Fitting a nanobody to the strand surface of ribosomal protein uL18

The site on bacterial large ribosomal subunit protein uL18 posed a problem of mixed chemistry. Its strands and neighbouring loops presented tyrosine rings and aliphatic groups among amides, hydroxyls and charged side chains. A binder had to cover the nonpolar parts without stripping water from polar groups that it could not supply with a new partner.

The target sequence was: MSTRLIKKNRSKKKLDYDQHVVVVYRSNKNIVAQLIEPKTKKTLATANSYQEKGTKIERSTKVGLKMADIIKKKKITKVLFDRNGYLYHGRVKALAESIRENNVNI

The starting binder, a 122-residue nanobody, was: QVQLQESGGGLVQAGGSLRLSCAASGNLDNLVLMGWYRQAPGKEREFVAGIQLGEPPGYADSVKGRFTISRDNAKNTVYLQMNSLKPEDTAVYYCAVILLDRGGPRGIYDYWGQGTQVTVSS

Predicted complex (target, then binder):
């Protein structure tokens, strides 16, 4: 009997280029966004919903606003959005759209 | 898996001080937040203070200027210095550690202590 290793190749394409990435993480109650430097893969900043008030959507929008402020302060003009395997709707969409609406090319 | 041990709660008169400690054991890779929440009787658990990667500590508006959070990285321990305590600070205080799950569905793991009672009498 042979053992088969099944290796899933995640689509991390284009993350090695000179573009920063905003990656999202979600739980039932909270959402986190991280700003990642593409070449080093270092986390430059993290924004989270744990101290935000409001509905889950409102809190996600506030996380996007915080991330947009960080991105602008670092003088970064364009980021790629990594939805991290979540569907692009609801809280994930609210976060990403908040970044775009706050003048970050995403 | 992460385990949390809180200590330092108790009974204190208004205007007094207490220092809470939370020792974390286990793997703290991918830390988002290490901090404190509280829950008063009949109320929802609320954020008090937290230390997060690459940012200054965060505080709830109700405790700014009175509480100070700090961390001893060598001991994986977070402290909450609570000064100028008021009766409305009476609550069970919970240590929290929030980690990212980078290996699975890329979610978030929340770990909580059992809580320590803080009672502030007038």
């Amino acid at each position: 009997m042979s053992t088969r290793l099944i290796k899933k190749n995640r689509s991390k394409k284009k993350l090695d280029y000179d573009q920063h990435v905003v990656v999202v993480y979600r739980s039932n109650k909270n959402i986190v966004a991280q700003l990642i430097e593409p070449k080093t893969k270092k986390t430059l900043a993290t924004a989270n919903s744990y101290q935000e008030k409001g509905t889950k959507i409102e809190r996600s929008t506030k996380v996007g606003l915080k991330m947009a402020d960080i991105i602008k302060k670092k003088k970064i003009t364009k980021v790629l959005f990594d939805r991290n395997g979540y569907l692009y709707h609801g809280r994930v969409k609210a976060l990403a759209e908040s970044i775009r609406e706050n003048n970050v090319n995403i | 898996q992460v385990q949390l041990q809180e200590s330092g709660g108790g009974l204190v008169q208004a205007g007094g001080s207490l220092r809470l400690s939370c020792a974390a054991s286990g793997n703290l890779d991918n830390l988002v937040l290490m901090g404190w929440y509280r829950q008063a009787p009949g109320k929802e658990r609320e954020f008090v203070a937290g230390i997060q990667l690459g940012e200054p500590p965060g505080y709830a508006d109700s405790v700014k200027g009175r509480f100070t959070i700090s961390r001893d990285n060598a001991k994986n321990t977070v402290y909450l210095q609570m000064n100028s305590l008021k009766p409305e600070d009476t609550a069970v205080y919970y240590c929290a550690v929030i980690l990212l799950d980078r290996g699975g569905p890329r979610g978030i793991y929340d770990y909580w202590g059992q809580g320590t009672q803080v009672t502030v009498s007038s």

Residues are numbered sequentially along each chain, without an antibody numbering scheme. All structures and outcomes described here were computed, and none was checked by experiment. Each step was compared with the parent, meaning the best design up to that point.

In the starting model, the binder's CDR3 laid Leu100 and Ile108 against the target surface around Tyr25 and Val32. Binder Leu33, Ile98 and Asp110 gathered at target Tyr50, binder Gln52 hydrogen-bonded to target Asn48, and framework Phe47 rested on target Gln51.

The first step, R102E in CDR3, was predicted to be tolerated. The binder's arginine had only grazed target Tyr25, Gln34 and Thr43, and the glutamate made a backbone hydrogen bond with target Lys8. Binder Gly104 gained a backbone hydrogen bond to target Arg4, while binder Arg106 lost its bond to target Asn84. Reversing the charge made little net difference, and the parent stayed.

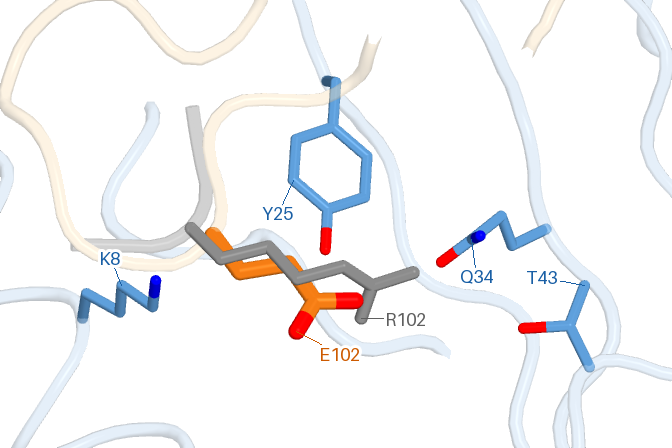
R102E near target Lys8, Tyr25, Gln34 and Thr43, with the old side chain in gray, the new one in orange and target residues in blue. Each close-up shows one of several predicted models, with close polar atoms joined by dashes; the text counts only contacts that most of the models share.

I98L, also in CDR3, was predicted to be damaging. Binder Ile98 had packed against target Tyr50, and with leucine the complex could no longer be modelled with confidence. The two residues are isomers, so the position probably depended on shape, with the branch next to isoleucine's backbone helping to seat the side chain or brace the loop.

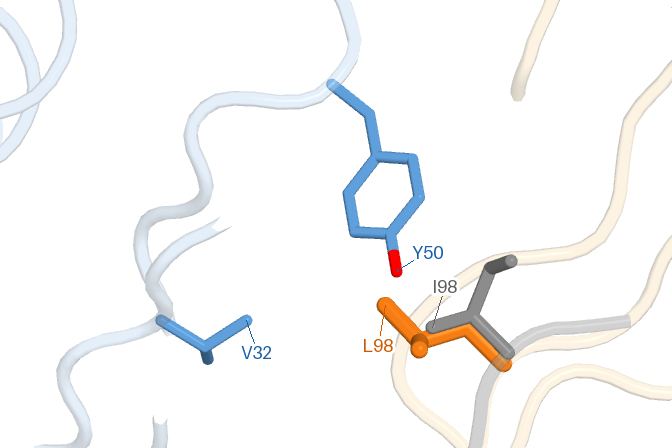
I98L beside target Val32 and Tyr50.

For I108D, the prediction was severe damage. This CDR3 isoleucine had covered target Tyr25, Arg26, Ser27, Ile31 and Val32, and the aspartate variant had no reliable placement. A carboxylate is costly to remove from water, and the nearby target arginine apparently could not compensate for the loss of nonpolar packing.

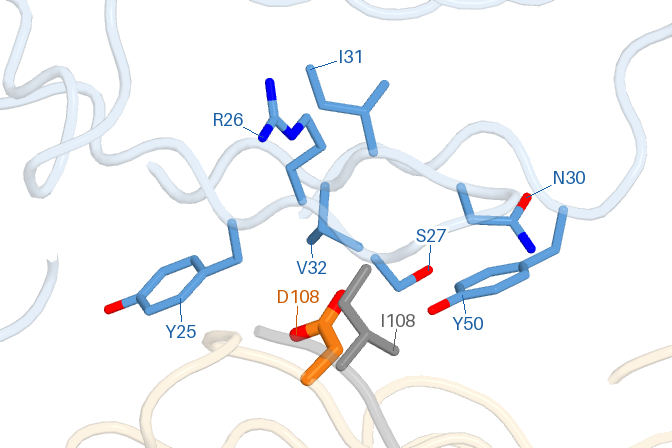
I108D among target Tyr25, Arg26, Ser27, Ile31 and Val32.

The pair L53D + I108V was predicted to be tolerated and was not carried forward. In CDR2, Leu53 had leaned on target Thr43, whereas aspartate only brushed target Thr46. Binder Val108 kept the packing on target Tyr25 and Ser27, although it reached less of the surface, and the bond from binder Arg106 to target Asn84 disappeared. The changes were not tried separately, but valine's branched, nonpolar side chain seemed to preserve what aspartate at 108 had not.

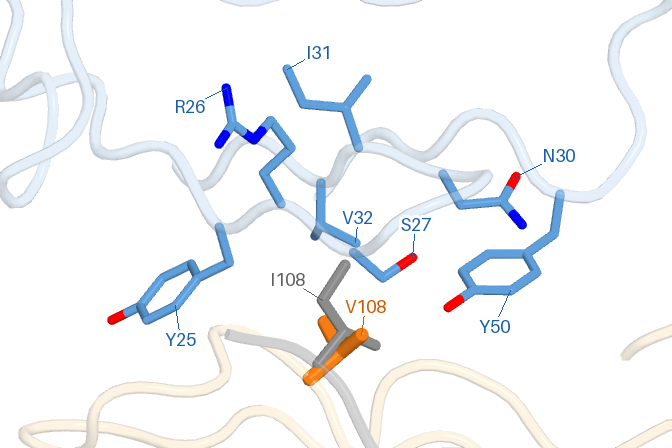
I108V with target Tyr25, Arg26, Ser27, Ile31 and Val32.

V32Q in CDR1 came out as highly damaging in the prediction. The binder's Val32 had packed against the target's own Val32 and its Asn48. No dependable pose remained with glutamine, suggesting that a longer, polar side chain fitted poorly where a compact hydrocarbon had sat against the strands.

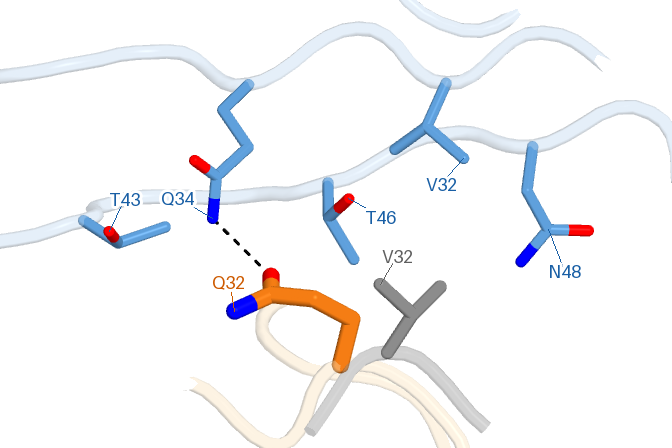
The binder's V32Q change facing target Val32, Thr46 and Asn48.

The CDR3 change L100I was predicted to be tolerated. Isoleucine packed on the same target residues as leucine, namely Tyr25, Val32 and Gln34. Binder Val32 additionally reached target Thr46, and binder Arg102 formed a hydrogen bond to target Tyr25, without any overall benefit. Unlike position 98, this position accepted either isomer, and the parent kept leucine.

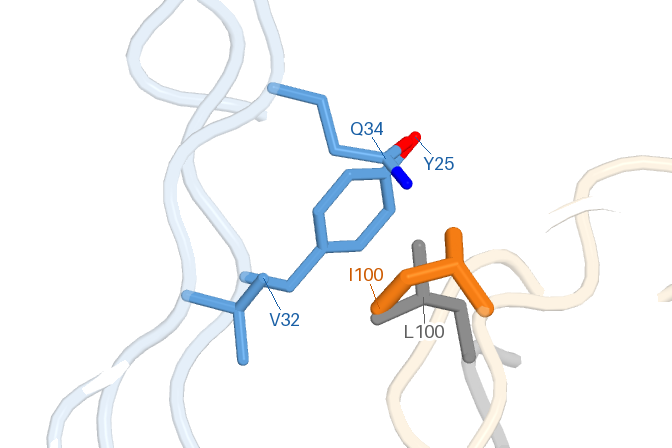
L100I against target Tyr25, Val32 and Gln34.

With E55N in CDR2, the predicted effect was again neutral. The glutamate had made only glancing contact with target Thr46 and Ile70. Asparagine hydrogen-bonded to the backbone of Thr46, and binder Leu53 formed a backbone-to-backbone bond with the same residue, but binder Arg106 let go of target Asn84. New hydrogen bonds often just replace bonds to water, which may be why these brought no gain. The change was set aside.

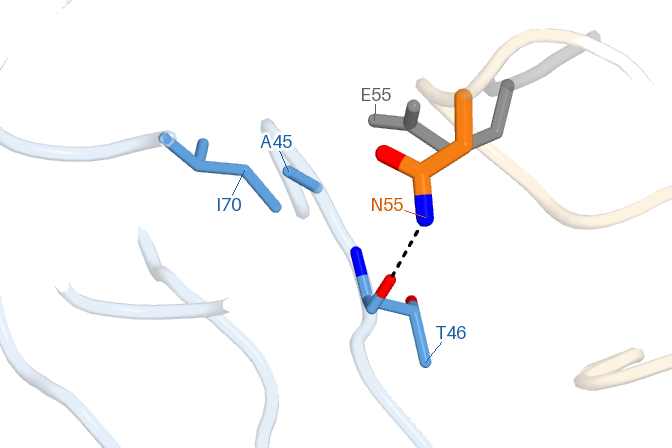
E55N near target Ala45, Thr46 and Ile70.

R106W was predicted to be tolerated. The CDR3 arginine had both packed on target Asn84 and hydrogen-bonded to it, while tryptophan scarcely reached it. That interaction therefore appeared dispensable in this parent, and the large ring found no close packing of its own. Arginine was retained.

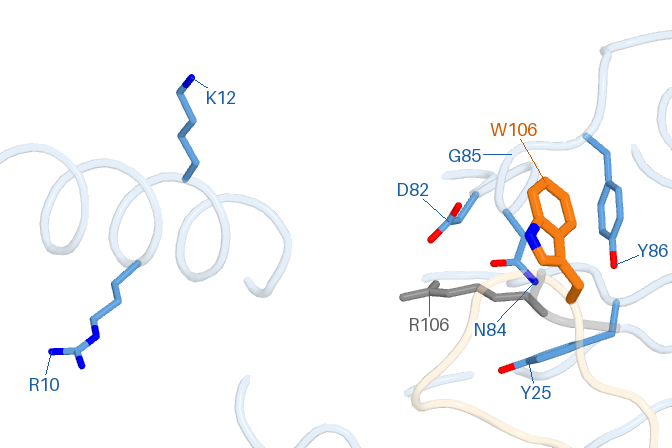
R106W near target Asp82, Asn84 and Tyr86.

Returning to position 108, I108S was predicted to be very damaging. The broad contact of the binder's isoleucine with the patch from target Tyr25 to Val32 gave way to a complex that could not be placed confidently. Serine is uncharged, so charge alone was unlikely to explain the aspartate result. Taken with valine, the variants pointed to a need for nonpolar bulk.

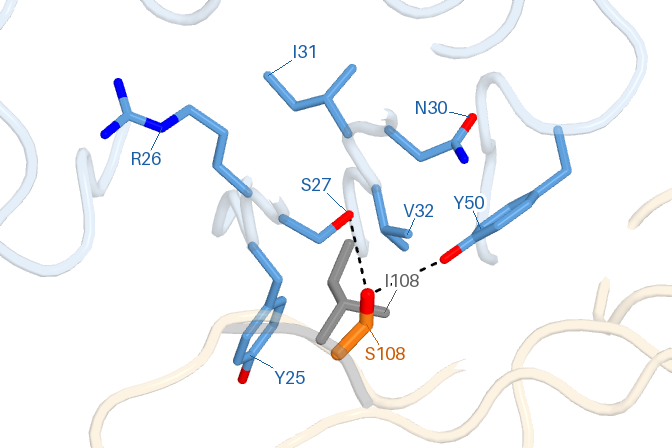
I108S among target Tyr25, Arg26, Ser27, Ile31 and Val32.

R102I was predicted to be advantageous. Where the binder's arginine had skimmed the surface, isoleucine packed on target Tyr25, and the design improved despite losing the bond between binder Arg106 and target Asn84. Since glutamate here had been neutral, the benefit probably came from placing hydrocarbon against the target, beyond merely removing a positive charge. This design became the parent.

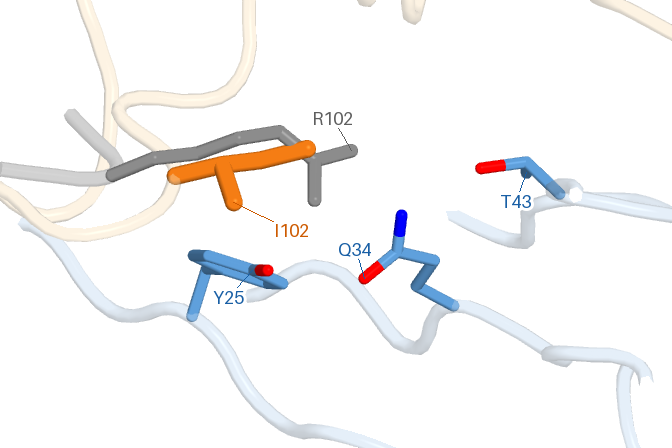
R102I beside target Tyr25, Gln34 and Thr43.

On that background, G54F in CDR2 was predicted to be advantageous. Glycine had made no persistent contact with the target. Phenylalanine lay across target Thr43, Leu44 and Ala45, where a loop runs into a strand. A flat ring can cover backbone and small side chains without a deep pocket, and this added coverage was the likely source of the gain. Phe54 joined Ile102 in the parent.

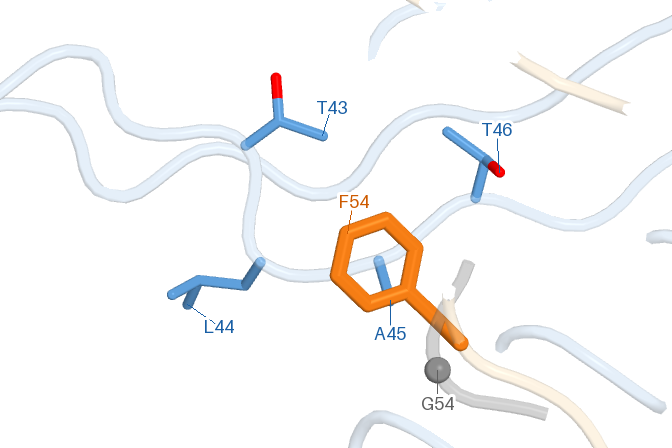
G54F along target Thr43, Leu44, Ala45 and Thr46.

The prediction for G107E + D110E, both in CDR3, was advantageous too. Binder Gly107 had been in faint contact with target Arg4, Tyr25 and Tyr86, and glutamate was similarly loose against Tyr25, Arg26 and Tyr86. Binder Glu110 kept the aspartate's hydrogen bond to target Tyr50 and also packed against that residue, as its extra methylene might allow.

Other parts of the loop shifted as well. Binder Ile102 traded its packing on target Tyr25 for Gln34, and binder Arg106 gained a salt bridge with target Asp82 and a backbone hydrogen bond to target Asn84. The benefit may have involved a resettling of CDR3, and it could not be assigned to either glutamate alone. Both were carried forward.

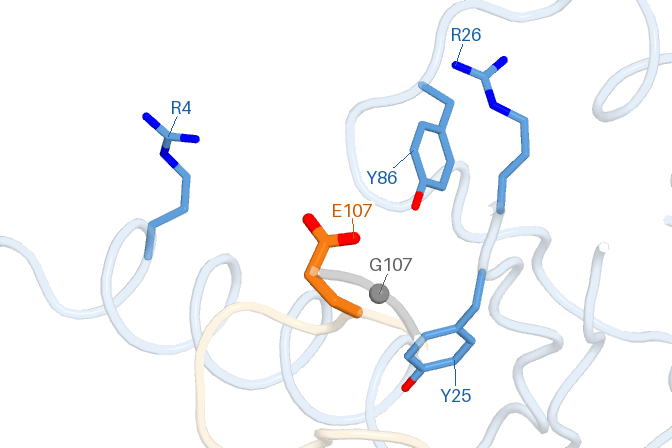
G107E near target Arg4, Tyr25, Arg26 and Tyr86.

N30H + F54A was predicted to be damaging. In CDR1, Asn30 had lacked a stable contact, and histidine only just reached target Thr43. Alanine at 54 gave up the ring's packing, which in this parent ran from target Thr43 through Thr46. Binder Phe47 picked up target Tyr50, but binder Glu55 lost a salt bridge that it had by then formed with Lys66 on a target helix. The result agreed with the earlier benefit of Phe54, although a cost from His30 could not be excluded.

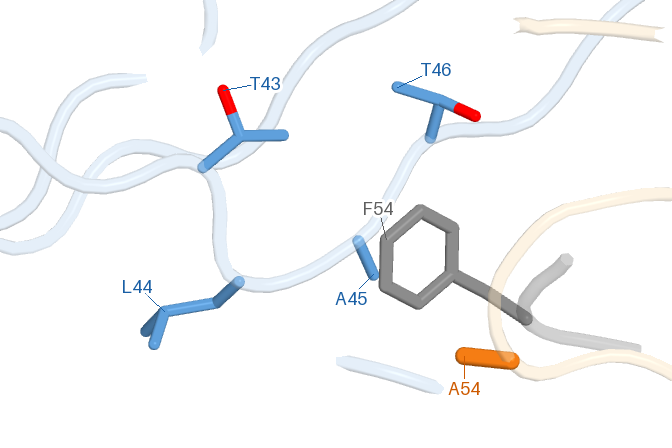
F54A along target Thr43, Leu44, Ala45 and Thr46.

A damaging effect was also predicted for G58R in CDR2. The glycine had hardly touched target Gln51. Arginine packed on it, but brought a positive charge close to target Lys66, and binder Glu55 lost its salt bridge to that lysine. Repulsion between like charges plausibly outweighed the new packing.

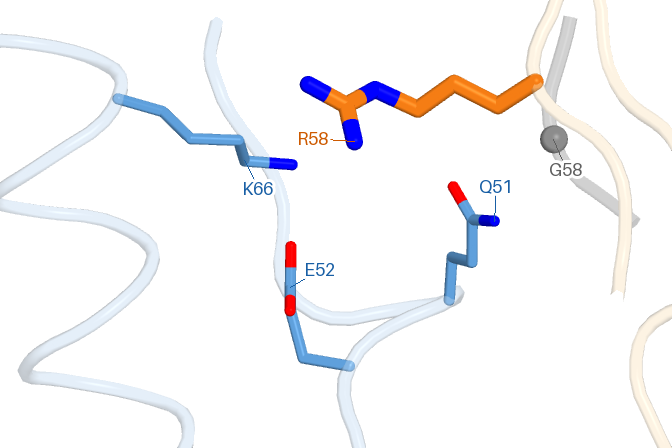
G58R near target Gln51, Glu52 and Lys66.

L100Q was predicted to be strongly damaging. The binder's leucine had sat on target Tyr25, Val32 and Gln34, and no trustworthy pose emerged with glutamine. Its size is similar, so the likely difficulty was placing an amide, with its need for hydrogen-bond partners, against an aromatic ring and a valine.

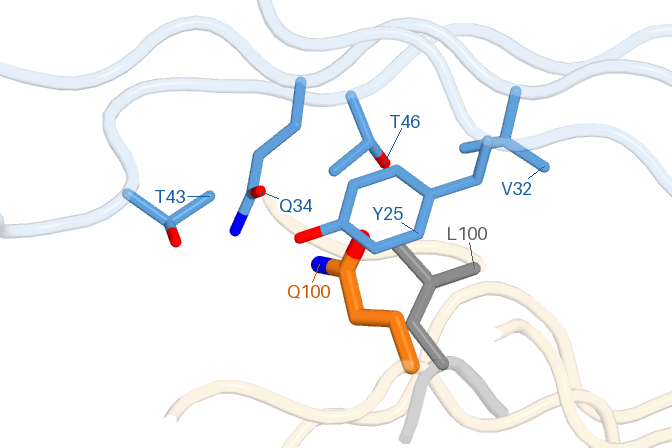
L100Q facing target Tyr25, Val32 and Gln34.

Tried again in the current parent, L100I was once more predicted to be tolerated. Isoleucine reproduced leucine's packing on target Tyr25, Val32 and Gln34. Beside the glutamine result, this suggested that aliphatic character mattered more here than the position of the branch. Leucine stayed.

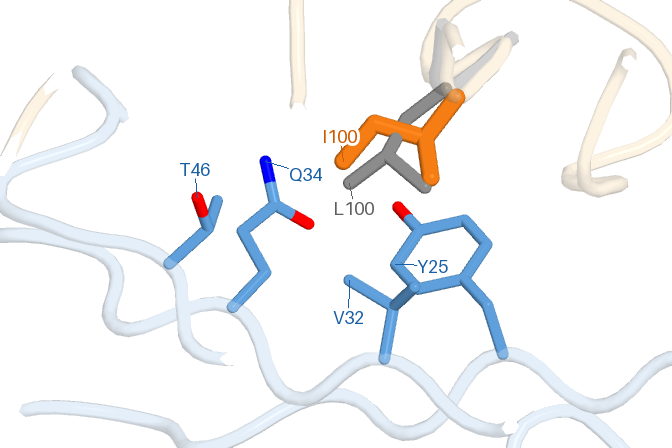
L100I with target Tyr25, Val32, Gln34 and Thr46.

G58L, according to the prediction, was tolerated. Leucine turned the glycine's faint contact with target Gln51 into packing, while binder Glu55 gave up its salt bridge with target Lys66 and packed on target Ile70. Both leucine and arginine had thus cost the salt bridge, yet only arginine was harmful, which supported charge repulsion as the explanation for G58R. The parent kept glycine.

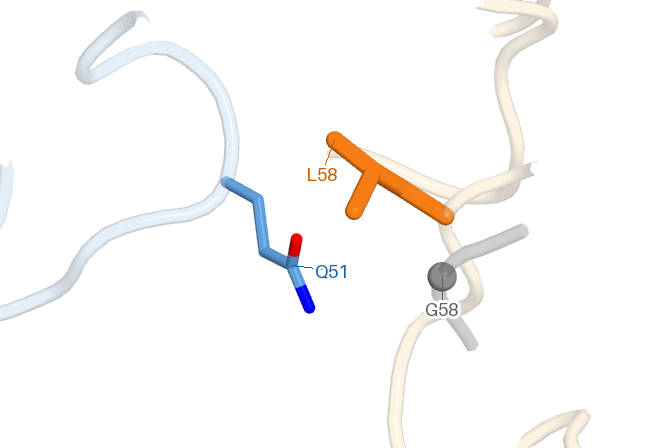
G58L beside target Gln51.

The CDR3 pair I98V + L100F was predicted to be severely damaging. Binder Ile98 had rested on target Tyr50, and binder Leu100 on target Tyr25, Val32 and Gln34, but the double variant yielded no confident complex. Valine may have been too short, phenylalanine too bulky, or both. Neither was tried alone, so the cause remained unresolved.

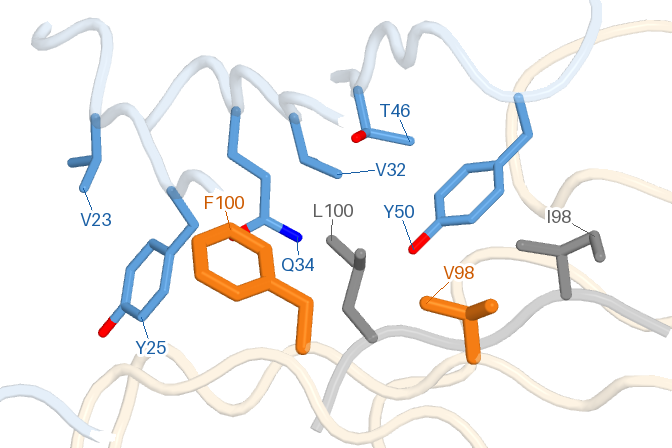
I98V + L100F with target Val23, Tyr25, Val32, Gln34 and Tyr50.

The best design overall carried G54F + R102I + G107E + D110E. It was predicted to be far better than the start, and its interface was modelled with confidence.

Its sequence was: QVQLQESGGGLVQAGGSLRLSCAASGNLDNLVLMGWYRQAPGKEREFVAGIQLFEPPGYADSVKGRFTISRDNAKNTVYLQMNSLKPEDTAVYYCAVILLDIGGPREIYEYWGQGTQVTVSS

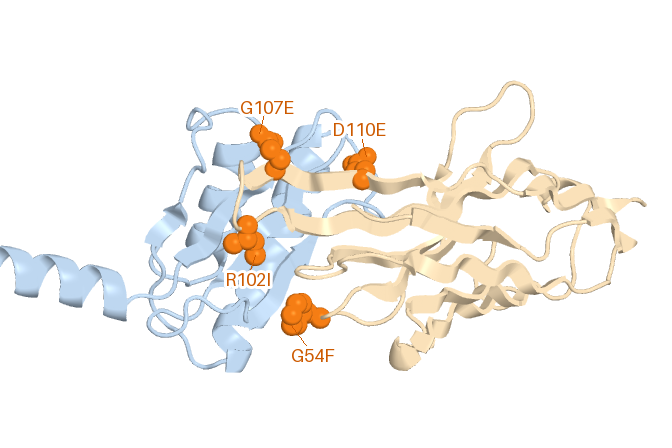
The whole final complex, with the target in pale blue, the binder in pale orange and the side chains that differ from the start as orange spheres.

For this target, the predictions favored a binder built around aliphatic contacts with the strands. On the binder, that meant leucine or isoleucine at 100 and isoleucine at 108 over target Tyr25 and Val32, with valine at 108 tolerated in a paired change. It also meant compact Val32 against target Val32 and Asn48, and isoleucine in preference to leucine at 98 beside target Tyr50. Nonpolar additions were favored around this core, with Ile102 near target Tyr25 and Gln34, and Phe54 across target Thr43 to Thr46.

The favored design completed the interface with polar contacts from binder Gln52 to target Asn48, Glu110 to Tyr50, Arg106 to Asp82 and Asn84, and Glu55 to Lys66. Its glutamates at 107 and 110 were supported only as a pair, and gaining or losing a single polar contact was a poor guide to the outcome. The predictions argued against polar side chains at binder positions 32, 100 and 108, against shrinking 98 while enlarging 100, and against a positive charge at 58 near target Lys66.